# A minibinder against a fish C-type lectin domain

The starting design is an 83-residue minibinder with three helices, and it lays its second and third helices across the target, a C-type lectin domain-containing protein from Percomorphaceae. Every structure and binding effect described here comes from prediction, and none from measurement.

Target sequence: RGTWRTKSCRGFGVNSPEVMMFCPAGWLMFDSSCYEFSNWTRSWDDSRIECRKSGADLVIINSPKEQEFLYKMFKHNSWMGLSDRDSERNWKWVDGSPVSVKYWRDNQPDNGGGNSKYGEEDCGAFEVLENKDKNWNDLNCDQQQHWICEKRALVFNEK

Starting design: MESFEEFFEFYKKEAKDALEEAEKKGKFDKKIVRKAFVKILNNMQEYFDELQLSDDDVDLDKMIEQTDQITKFKEEAEEIVKK

Predicted complex (target, then binder):
């Protein structure tokens, strides 16, 4: 009892602002974000619409810790909020930010080797692969995949 | 690291003790209790974030259930200190 109590938790920087963080029922909370893992498959665009219905968007991975958490929790190949459709070869997250950390499968994103005609691979997916640090793939956005939604945790603050 | 149940009961007790201490003194000040609750609940959440990474026995469905329990407890705490 004494060895696992408050002392073991104090080393983790508890100087956060005086606010409480919440997620909707049925979502996971990790590192100030809420995550939902879909039970269905849809295209990238339709998956994004589903996330938007909940006030979220497709997941953005911007740290090694977030990559590790998602890799541990997900069950199915899943759309991420990653696309180069707005500017070919310029991969961006759905919030418009550039890709800061990269966990692409070897030789990806490949843009079809510059000449593929089997469909544009313009959307990013988080795949069930053995290498947790190389499991992103670019796929045709019309493919049916599960998806992961992310939103910031709700903050109760002073009014 | 302890099980989810053990850590969750620990932090629930911390919050309950803080509330009882404030009530005992006859000086129930929601601002002071809110500060204590926010600190206790933030510590709980940081520990839970670490548990989510380190506990190899946890799957997605169990983690969702645990998150829901924590969220419900936070909502109860907020109701007590709500302005």
């Amino acid at each position: 009892r004494g060895t696992w109590r408050t002392k073991s938790c104090r080393g983790f920087g508890v100087n956060s602002p005086e606010v409480m963080m919440f997620c909707p029922a049925g979502w996971l909370m990790f590192d100030s974000s809420c995550y939902e893992f879909s039970n269905w498959t849809r295209s990238w665009d339709d998956s994004r619409i589903e996330c938007r219905k909940s006030g979220a968007d497709l997941v953005i991975i911007n740290s090694p810790k977030e990559q590790e958490f998602l890799y541990k929790m997900f069950k199915h190949n899943s759309w991420m909020g990653l696309s180069d459709r707005d500017s070919e070869r310029n991969w961006k997250w759905v919030d418009g930010s550039p890709v800061s950390v990269k966990y692409w499968r070897d030789n990806q994103p490949d843009n079809g080797g510059g000449n593929s005609k089997y469909g544009e691979e313009d959307c990013g997916a988080f795949e069930v692969l053995e290498n947790k640090d190389k499991n992103w793939n670019d796929l045709n956005c019309d493919q049916q995949q599960h998806w992961i939604c992310e939103k910031r945790a709700l903050v109760f603050n002073e009014k | 690291m302890e099980s989810f149940e053990e850590f969750f009961e620990f932090y629930k007790k911390e919050a309950k003790d803080a509330l009882e201490e404030a009530e005992k003194k006859g000086k129930f000040d929601k601002k002071i209790v809110r500060k204590a609750f926010v600190k206790i609940l933030n510590n709980m959440q940081e520990y839970f974030d670490e548990l989510q990474l380190s506990d190899d026995d946890v799957d997605l469905d169990k983690m969702i259930e645990q998150t829901d329990q924590i969220t419900k407890f936070k909502e109860e705490a907020e109701e007590i200190v709500k302005k």

In the middle of the interface, binder residues Q45, D49, Q52 and T67 gather around the target's strand L28, M29 and F30. To one side, the binder's L53 and L60 reach toward the target helix carrying F69 and K72. To the other, helices 2 and 3 meet the target loop running from P17 to G26. Helix 1 touches the target's W4 and R5.

Each new design is compared with the working design, the best so far, which for now is the starting one.

## The central strand and its surroundings

The design with F10P+D49L is expected to be a much weaker binder. The binder's F10 rests against the target's W4 and R5, and proline loses that contact. L49 still touches the target's F30 but gives up the hydrogen bond to the backbone of D31, and the binder's L53 loses much of its footing. Proline inside a helix is a natural suspect because it interrupts backbone hydrogen bonding, but we cannot separate the two edits.

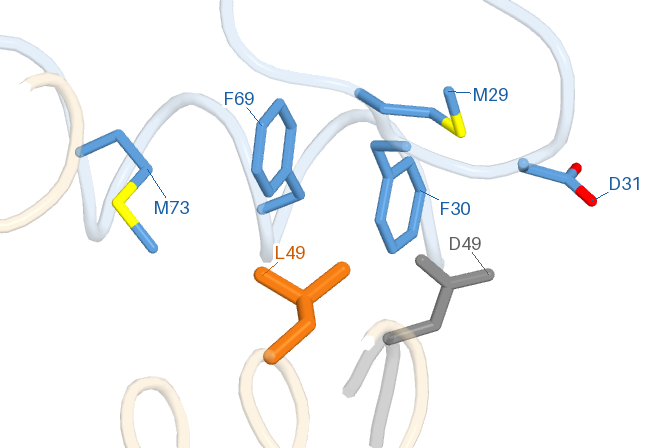
D49L near the target's M29, F30 and D31, with the old side chain in gray, the new one in orange and target residues in blue. Each close-up shows one of several predicted models, with close polar atoms joined by dashes; the text counts only contacts that most of the models share.

D68K is expected to reduce affinity. The aspartate on helix 3 hydrogen-bonds to the backbone of the target's G26, whereas lysine only grazes A25 and G26. New contacts appear at the target's W4 and K7 without making up the difference. This loop probably suits a short hydrogen-bond acceptor better than a long, positive side chain.

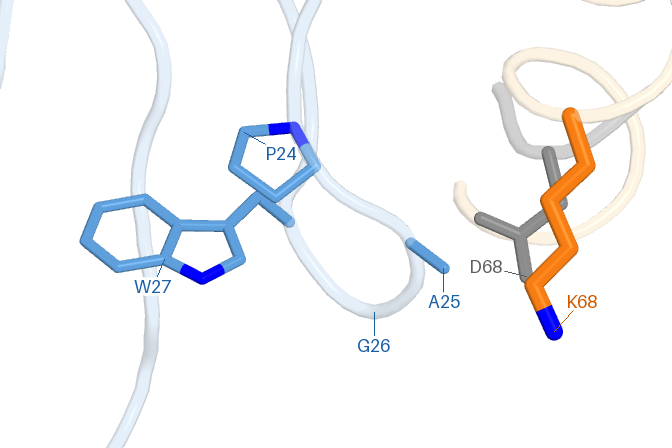
D68K beside the target's P24, A25, G26 and W27.

With F10Y, expected affinity is about unchanged. Tyrosine makes no lasting contact with the target, so phenylalanine's hold on W4 and R5 appears dispensable. Losing that contact is therefore unlikely to be the whole explanation for F10P+D49L. We keep F10.

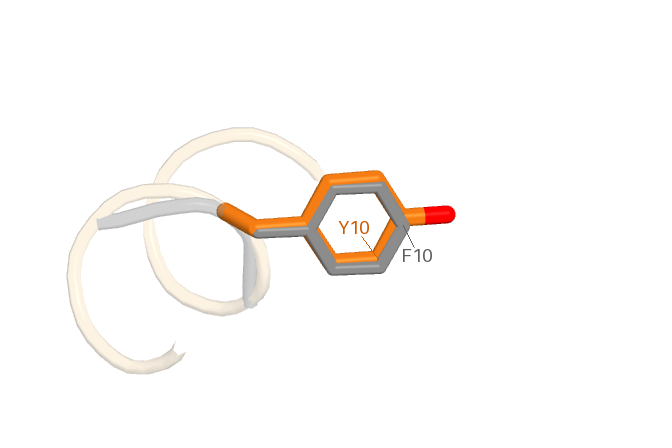
F10Y, with the old binder laid onto the new pose and no target residue close enough to draw.

## Along the face of helix 2

E46D+F48E is expected to reduce affinity sharply, and the design has no reliably predicted placement on the target. Beforehand, the binder's E46 has no stable partner and F48 only brushes the target's M29, so direct contacts explain little. Replacing an aromatic ring with a charge may disturb the binder's own packing, and aspartate favors helices less than glutamate does.

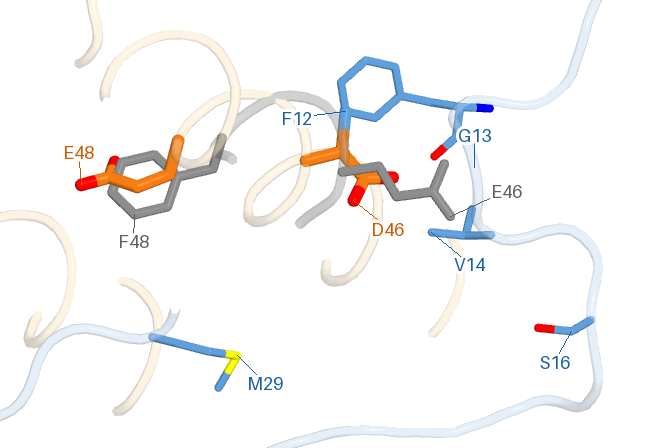
E46D+F48E with the target's F12, G13, V14, S16 and M29.

The Q45V+L53E design is also expected to be a far weaker binder, again with an uncertain placement. In the working design, Q45 lies against the target's M29, while L53 nestles among F30, K65, E68 and F69. Glutamate would bring a negative charge beside aromatic rings and the acidic E68, and valine is both shorter than glutamine and less suited to a helix. Either edit could contribute.

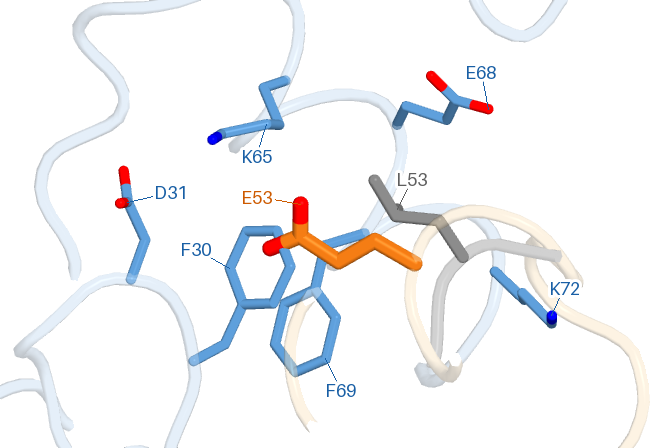
L53E laid onto the earlier design's pose, among the target's F30, K65, E68, F69 and K72.

For Q52D+K74M, we expect a large reduction in affinity, and the prediction settles on no convincing complex. The binder's Q52 touches the target's F69 and hydrogen-bonds to the backbone of M29. K74, on helix 3, bonds to the target's M21 backbone and leans on F22. Aspartate would put a charge in largely nonpolar surroundings, and methionine cannot donate lysine's hydrogen bond, though their shares of the loss are unknown.

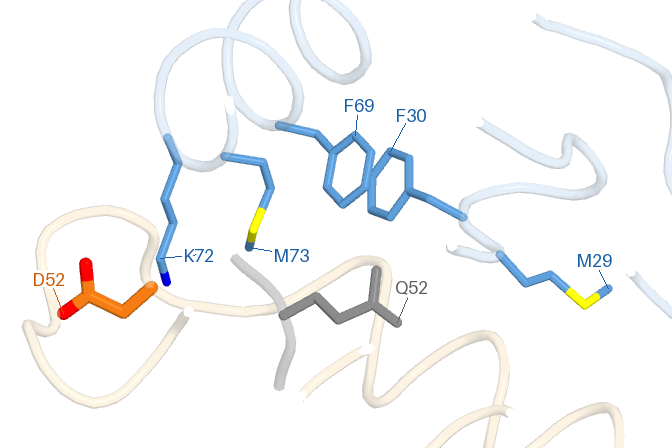
Q52D laid onto the earlier design's pose, near the target's M29, F30, F69 and M73.

D49N is expected to enhance affinity. Notice that the original aspartate, despite its backbone hydrogen bond, sits close to the target's D31, another negative charge. Asparagine loses that bond but keeps the contact with F30 and has nearly the same shape, so relief of repulsion is the likely benefit. Leucine removed the charge too, but its pairing with F10P obscures its own effect.

Other binder residues shift as well: V58 reaches the target's M73, and K74 trades F22 for M20 and F156. D49N becomes the working design.

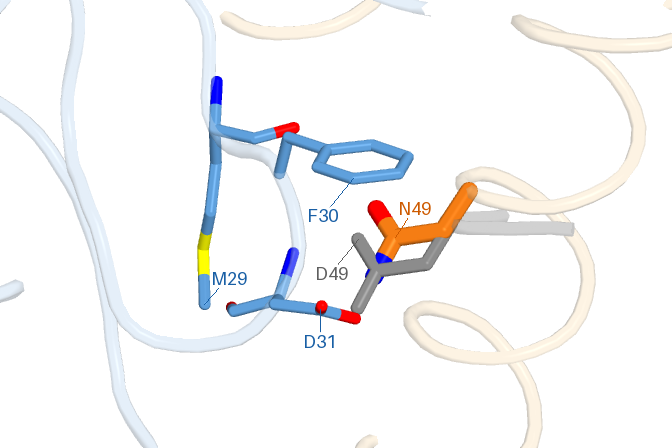
D49N beside the target's M29, F30 and D31.

## The target's loops and the contacts beside its strand

On this new background, R34H is expected to give a weaker binder. The arginine on helix 2 only skims the target's N157, and histidine has no persistent contact. Reach or positive charge may matter near the target's acidic E18, but the contacts alone do not explain the loss.

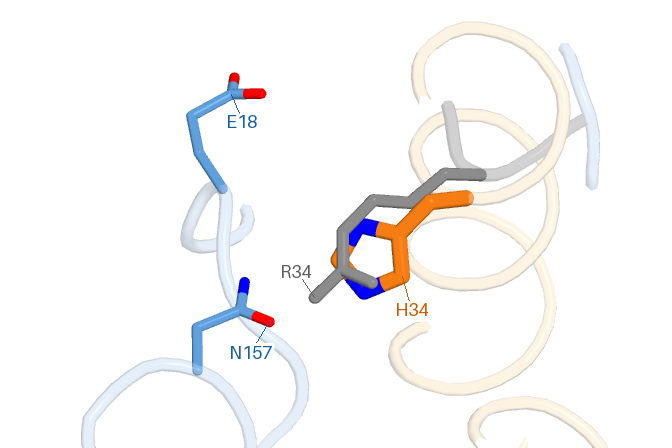
R34H near the target's E18 and N157.

The design carrying T67Q+E75F is expected to be a stronger binder. In the working design, T67 touches the target's L28. The longer glutamine keeps that contact, extends to M29 and hydrogen-bonds to its backbone. Farther along helix 3, E75 touches the target's F156, while phenylalanine lies against both F156 and F22.

A polar group meeting a strand's backbone and a ring meeting other rings are both plausible gains, and we cannot credit either alone. Both edits join D49N in the working design.

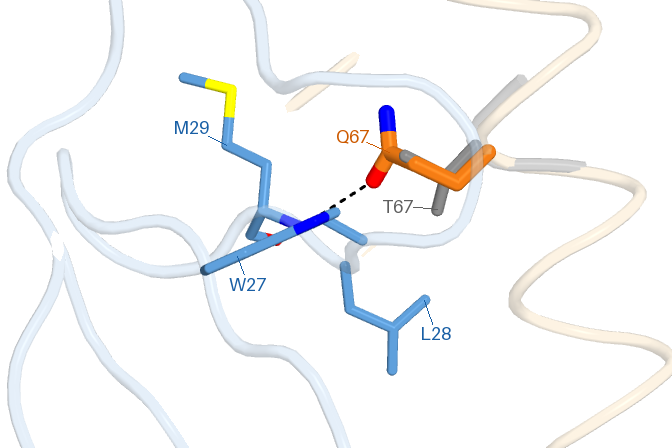
T67Q beside the target's W27, L28 and M29.

Q52L leaves expected affinity essentially where it was. By now the binder's Q52 sits against the target's M73, and leucine does the same. In this arrangement, an uncharged side chain of moderate size seems sufficient, with or without an amide. We keep glutamine.

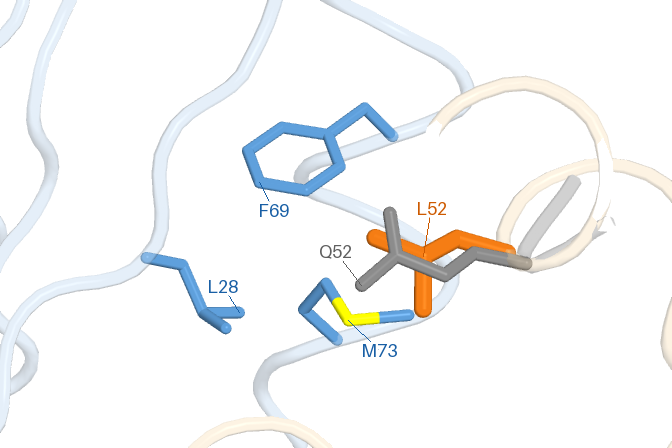
Q52L among the target's L28, F69 and M73.

## Around the two ends of helix 3

We expect E78I to reduce affinity. Like glutamate, isoleucine touches the target's F156, and it adds a contact with M20. But look at its neighbors: the binder's K74 and F75 both lose F156. The branched side chain may displace packing that is more useful than what it adds.

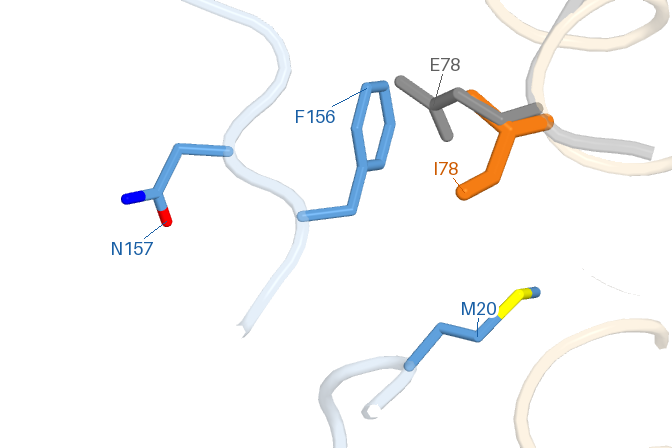
E78I near the target's M20, F156 and N157.

V58P is expected to make little difference to affinity. Valine touches the target's M73, and proline touches both M73 and K72. This position lies in the loop before helix 3, which probably explains why proline is tolerated. The working design retains valine.

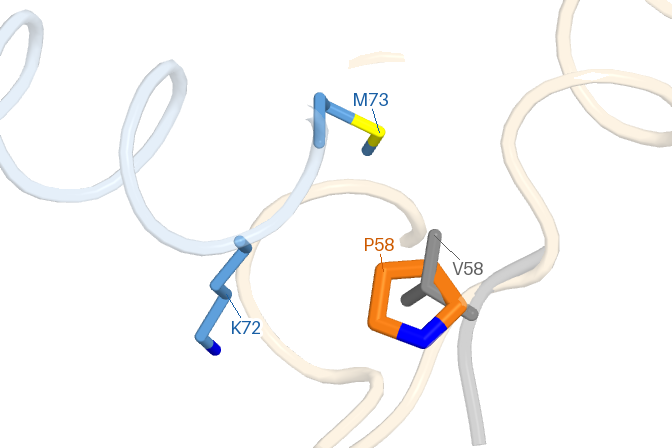
V58P beside the target's K72 and M73.

Put together, V58P+E78I is expected to make a weaker binder. P58 again reaches the target's K72 and M73, and I78 again meets M20 and F156. The binder's K74 picks up the target's F22, but both K74 and F75 lose F156 as before. Given the single edits, E78I is the likely cause.

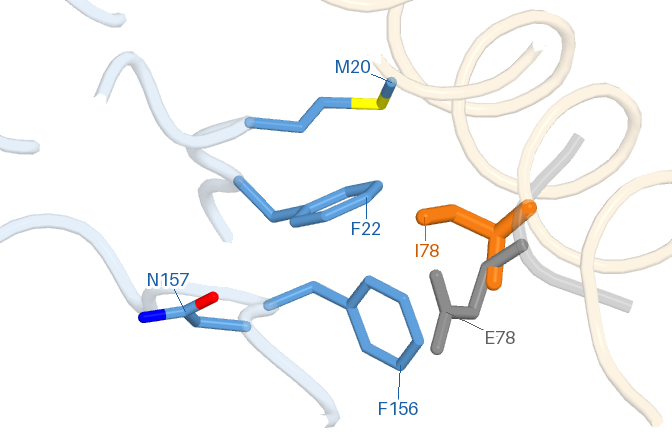
E78I in the V58P+E78I design, with the target's M20, F22, F156 and N157.

## Outer surfaces and the side chains of helix 2

K27E is expected to leave affinity much the same and is not carried forward. Neither lysine nor glutamate engages the target from this binder loop, which fits its tolerance of a reversed charge. Elsewhere, a salt bridge between the binder's E50 and the target's K7 disappears at no evident cost.

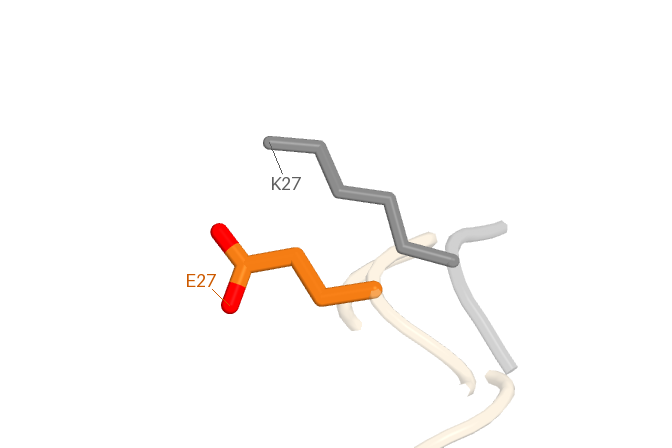
K27E, with the old binder laid onto the new pose and no target residue within drawing range.

The E50D design is expected to bind about as well as the working design. The shorter aspartate no longer forms the salt bridge to the target's K7, while small contacts appear elsewhere with R5 and L28. The bridge seems to contribute little, as is common for charge pairs exposed to water. We keep E50.

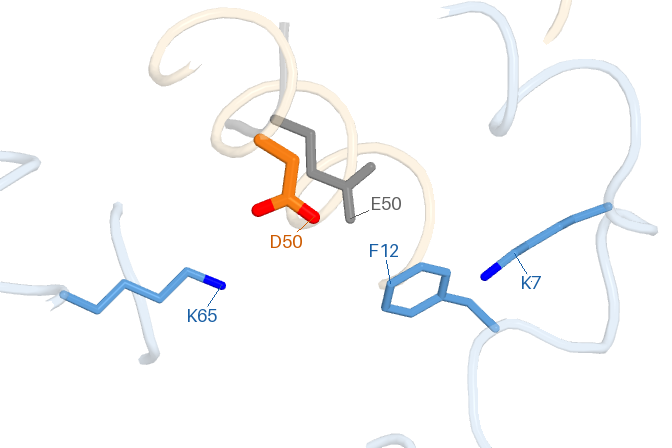
E50D with the target's K7, F12 and K65.

With Q45R, we expect a much weaker binder. Arginine keeps glutamine's contact with the target's M29 and adds M21, but the surrounding interface rearranges. The binder's N49 loses a hydrogen bond it has in the working design to the M29 backbone, L53 loses its backbone bond to K72, and L60 leaves L28. New backbone bonds from the binder's N42 and Q52 do not compensate. A bulky, charged side chain probably fits poorly between these methionines.

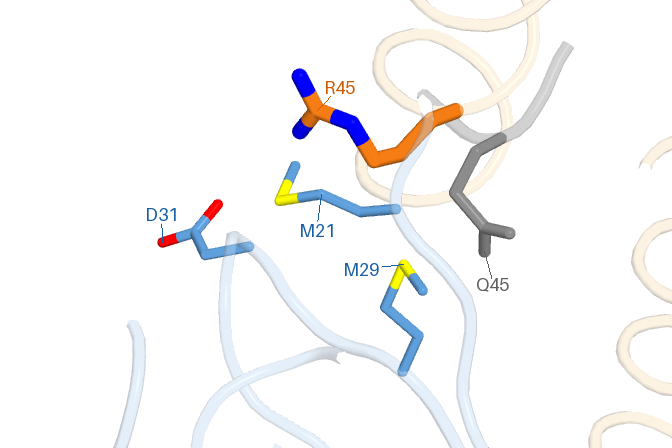
Q45R near the target's M21, M29 and D31.

E20D+F73L has no appreciable effect on expected affinity. Neither binder position, on helix 1 or helix 3, holds a steady contact with the target before or after. Both edits preserve the general chemistry, and the bridge from the binder's E50 to the target's K7 again lapses without apparent penalty. The pair is not adopted.

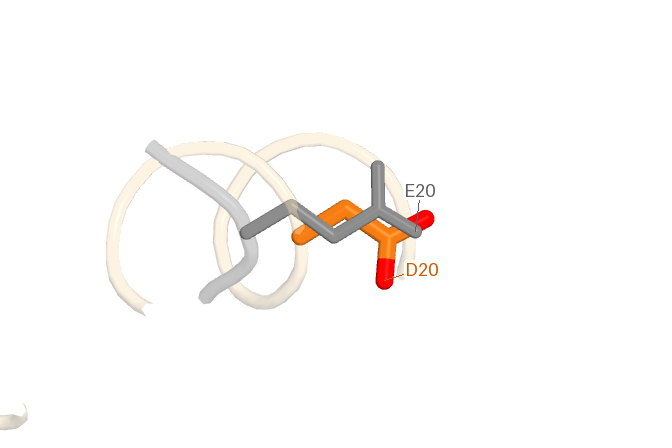
E20D, with no target residue near enough to show.

## The whole interface

The best design overall carries D49N+T67Q+E75F. It is expected to be a much stronger binder than the starting design, and its interface is predicted with confidence.

Final design: MESFEEFFEFYKKEAKDALEEAEKKGKFDKKIVRKAFVKILNNMQEYFNELQLSDDDVDLDKMIEQQDQITKFKFEAEEIVKK

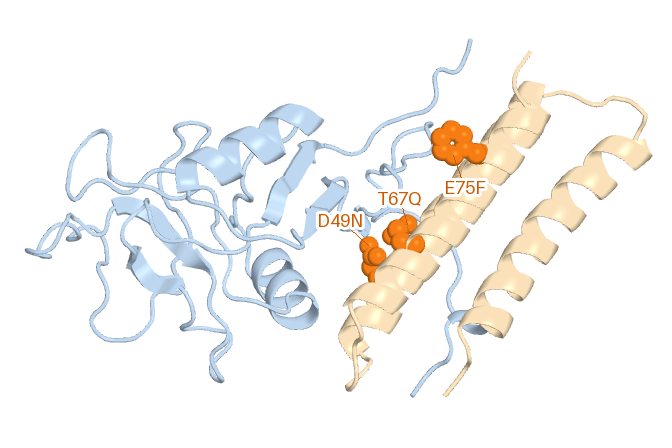
The final complex, with the target in pale blue, the binder in pale orange and the side chains that differ from the start as orange spheres.

So what does this target want? At its central strand, the predictions favor neutral amides: the binder's N49 and Q67 both hydrogen-bond to the backbone of the target's M29, with Q45 alongside. Around them, the binder's nonpolar L53, L60 and I64 cover the target's L28, F30, F37 and F69, although the evidence for L53 comes only from a paired edit.

Along helix 3, the predictions favor the short acceptor D68 at the target's G26. They also favor K74, F75 and E78 together around the target's F156, with F75 reaching F22, bearing in mind that F75 and Q67 are only tested as a pair. R34 is preferred to histidine for reasons that remain unclear, while binder positions 10, 27, 50, 52 and 58 each tolerate a substitution.

The predictions argue against a negative charge at binder position 49, arginine at 45, lysine at 68 and isoleucine at 78. Paired edits also suggest caution with proline inside helix 1 and with acids at 48, 52 or 53. Above all, they favor side chains that suit their own patch of the target while leaving their neighbors' packing intact.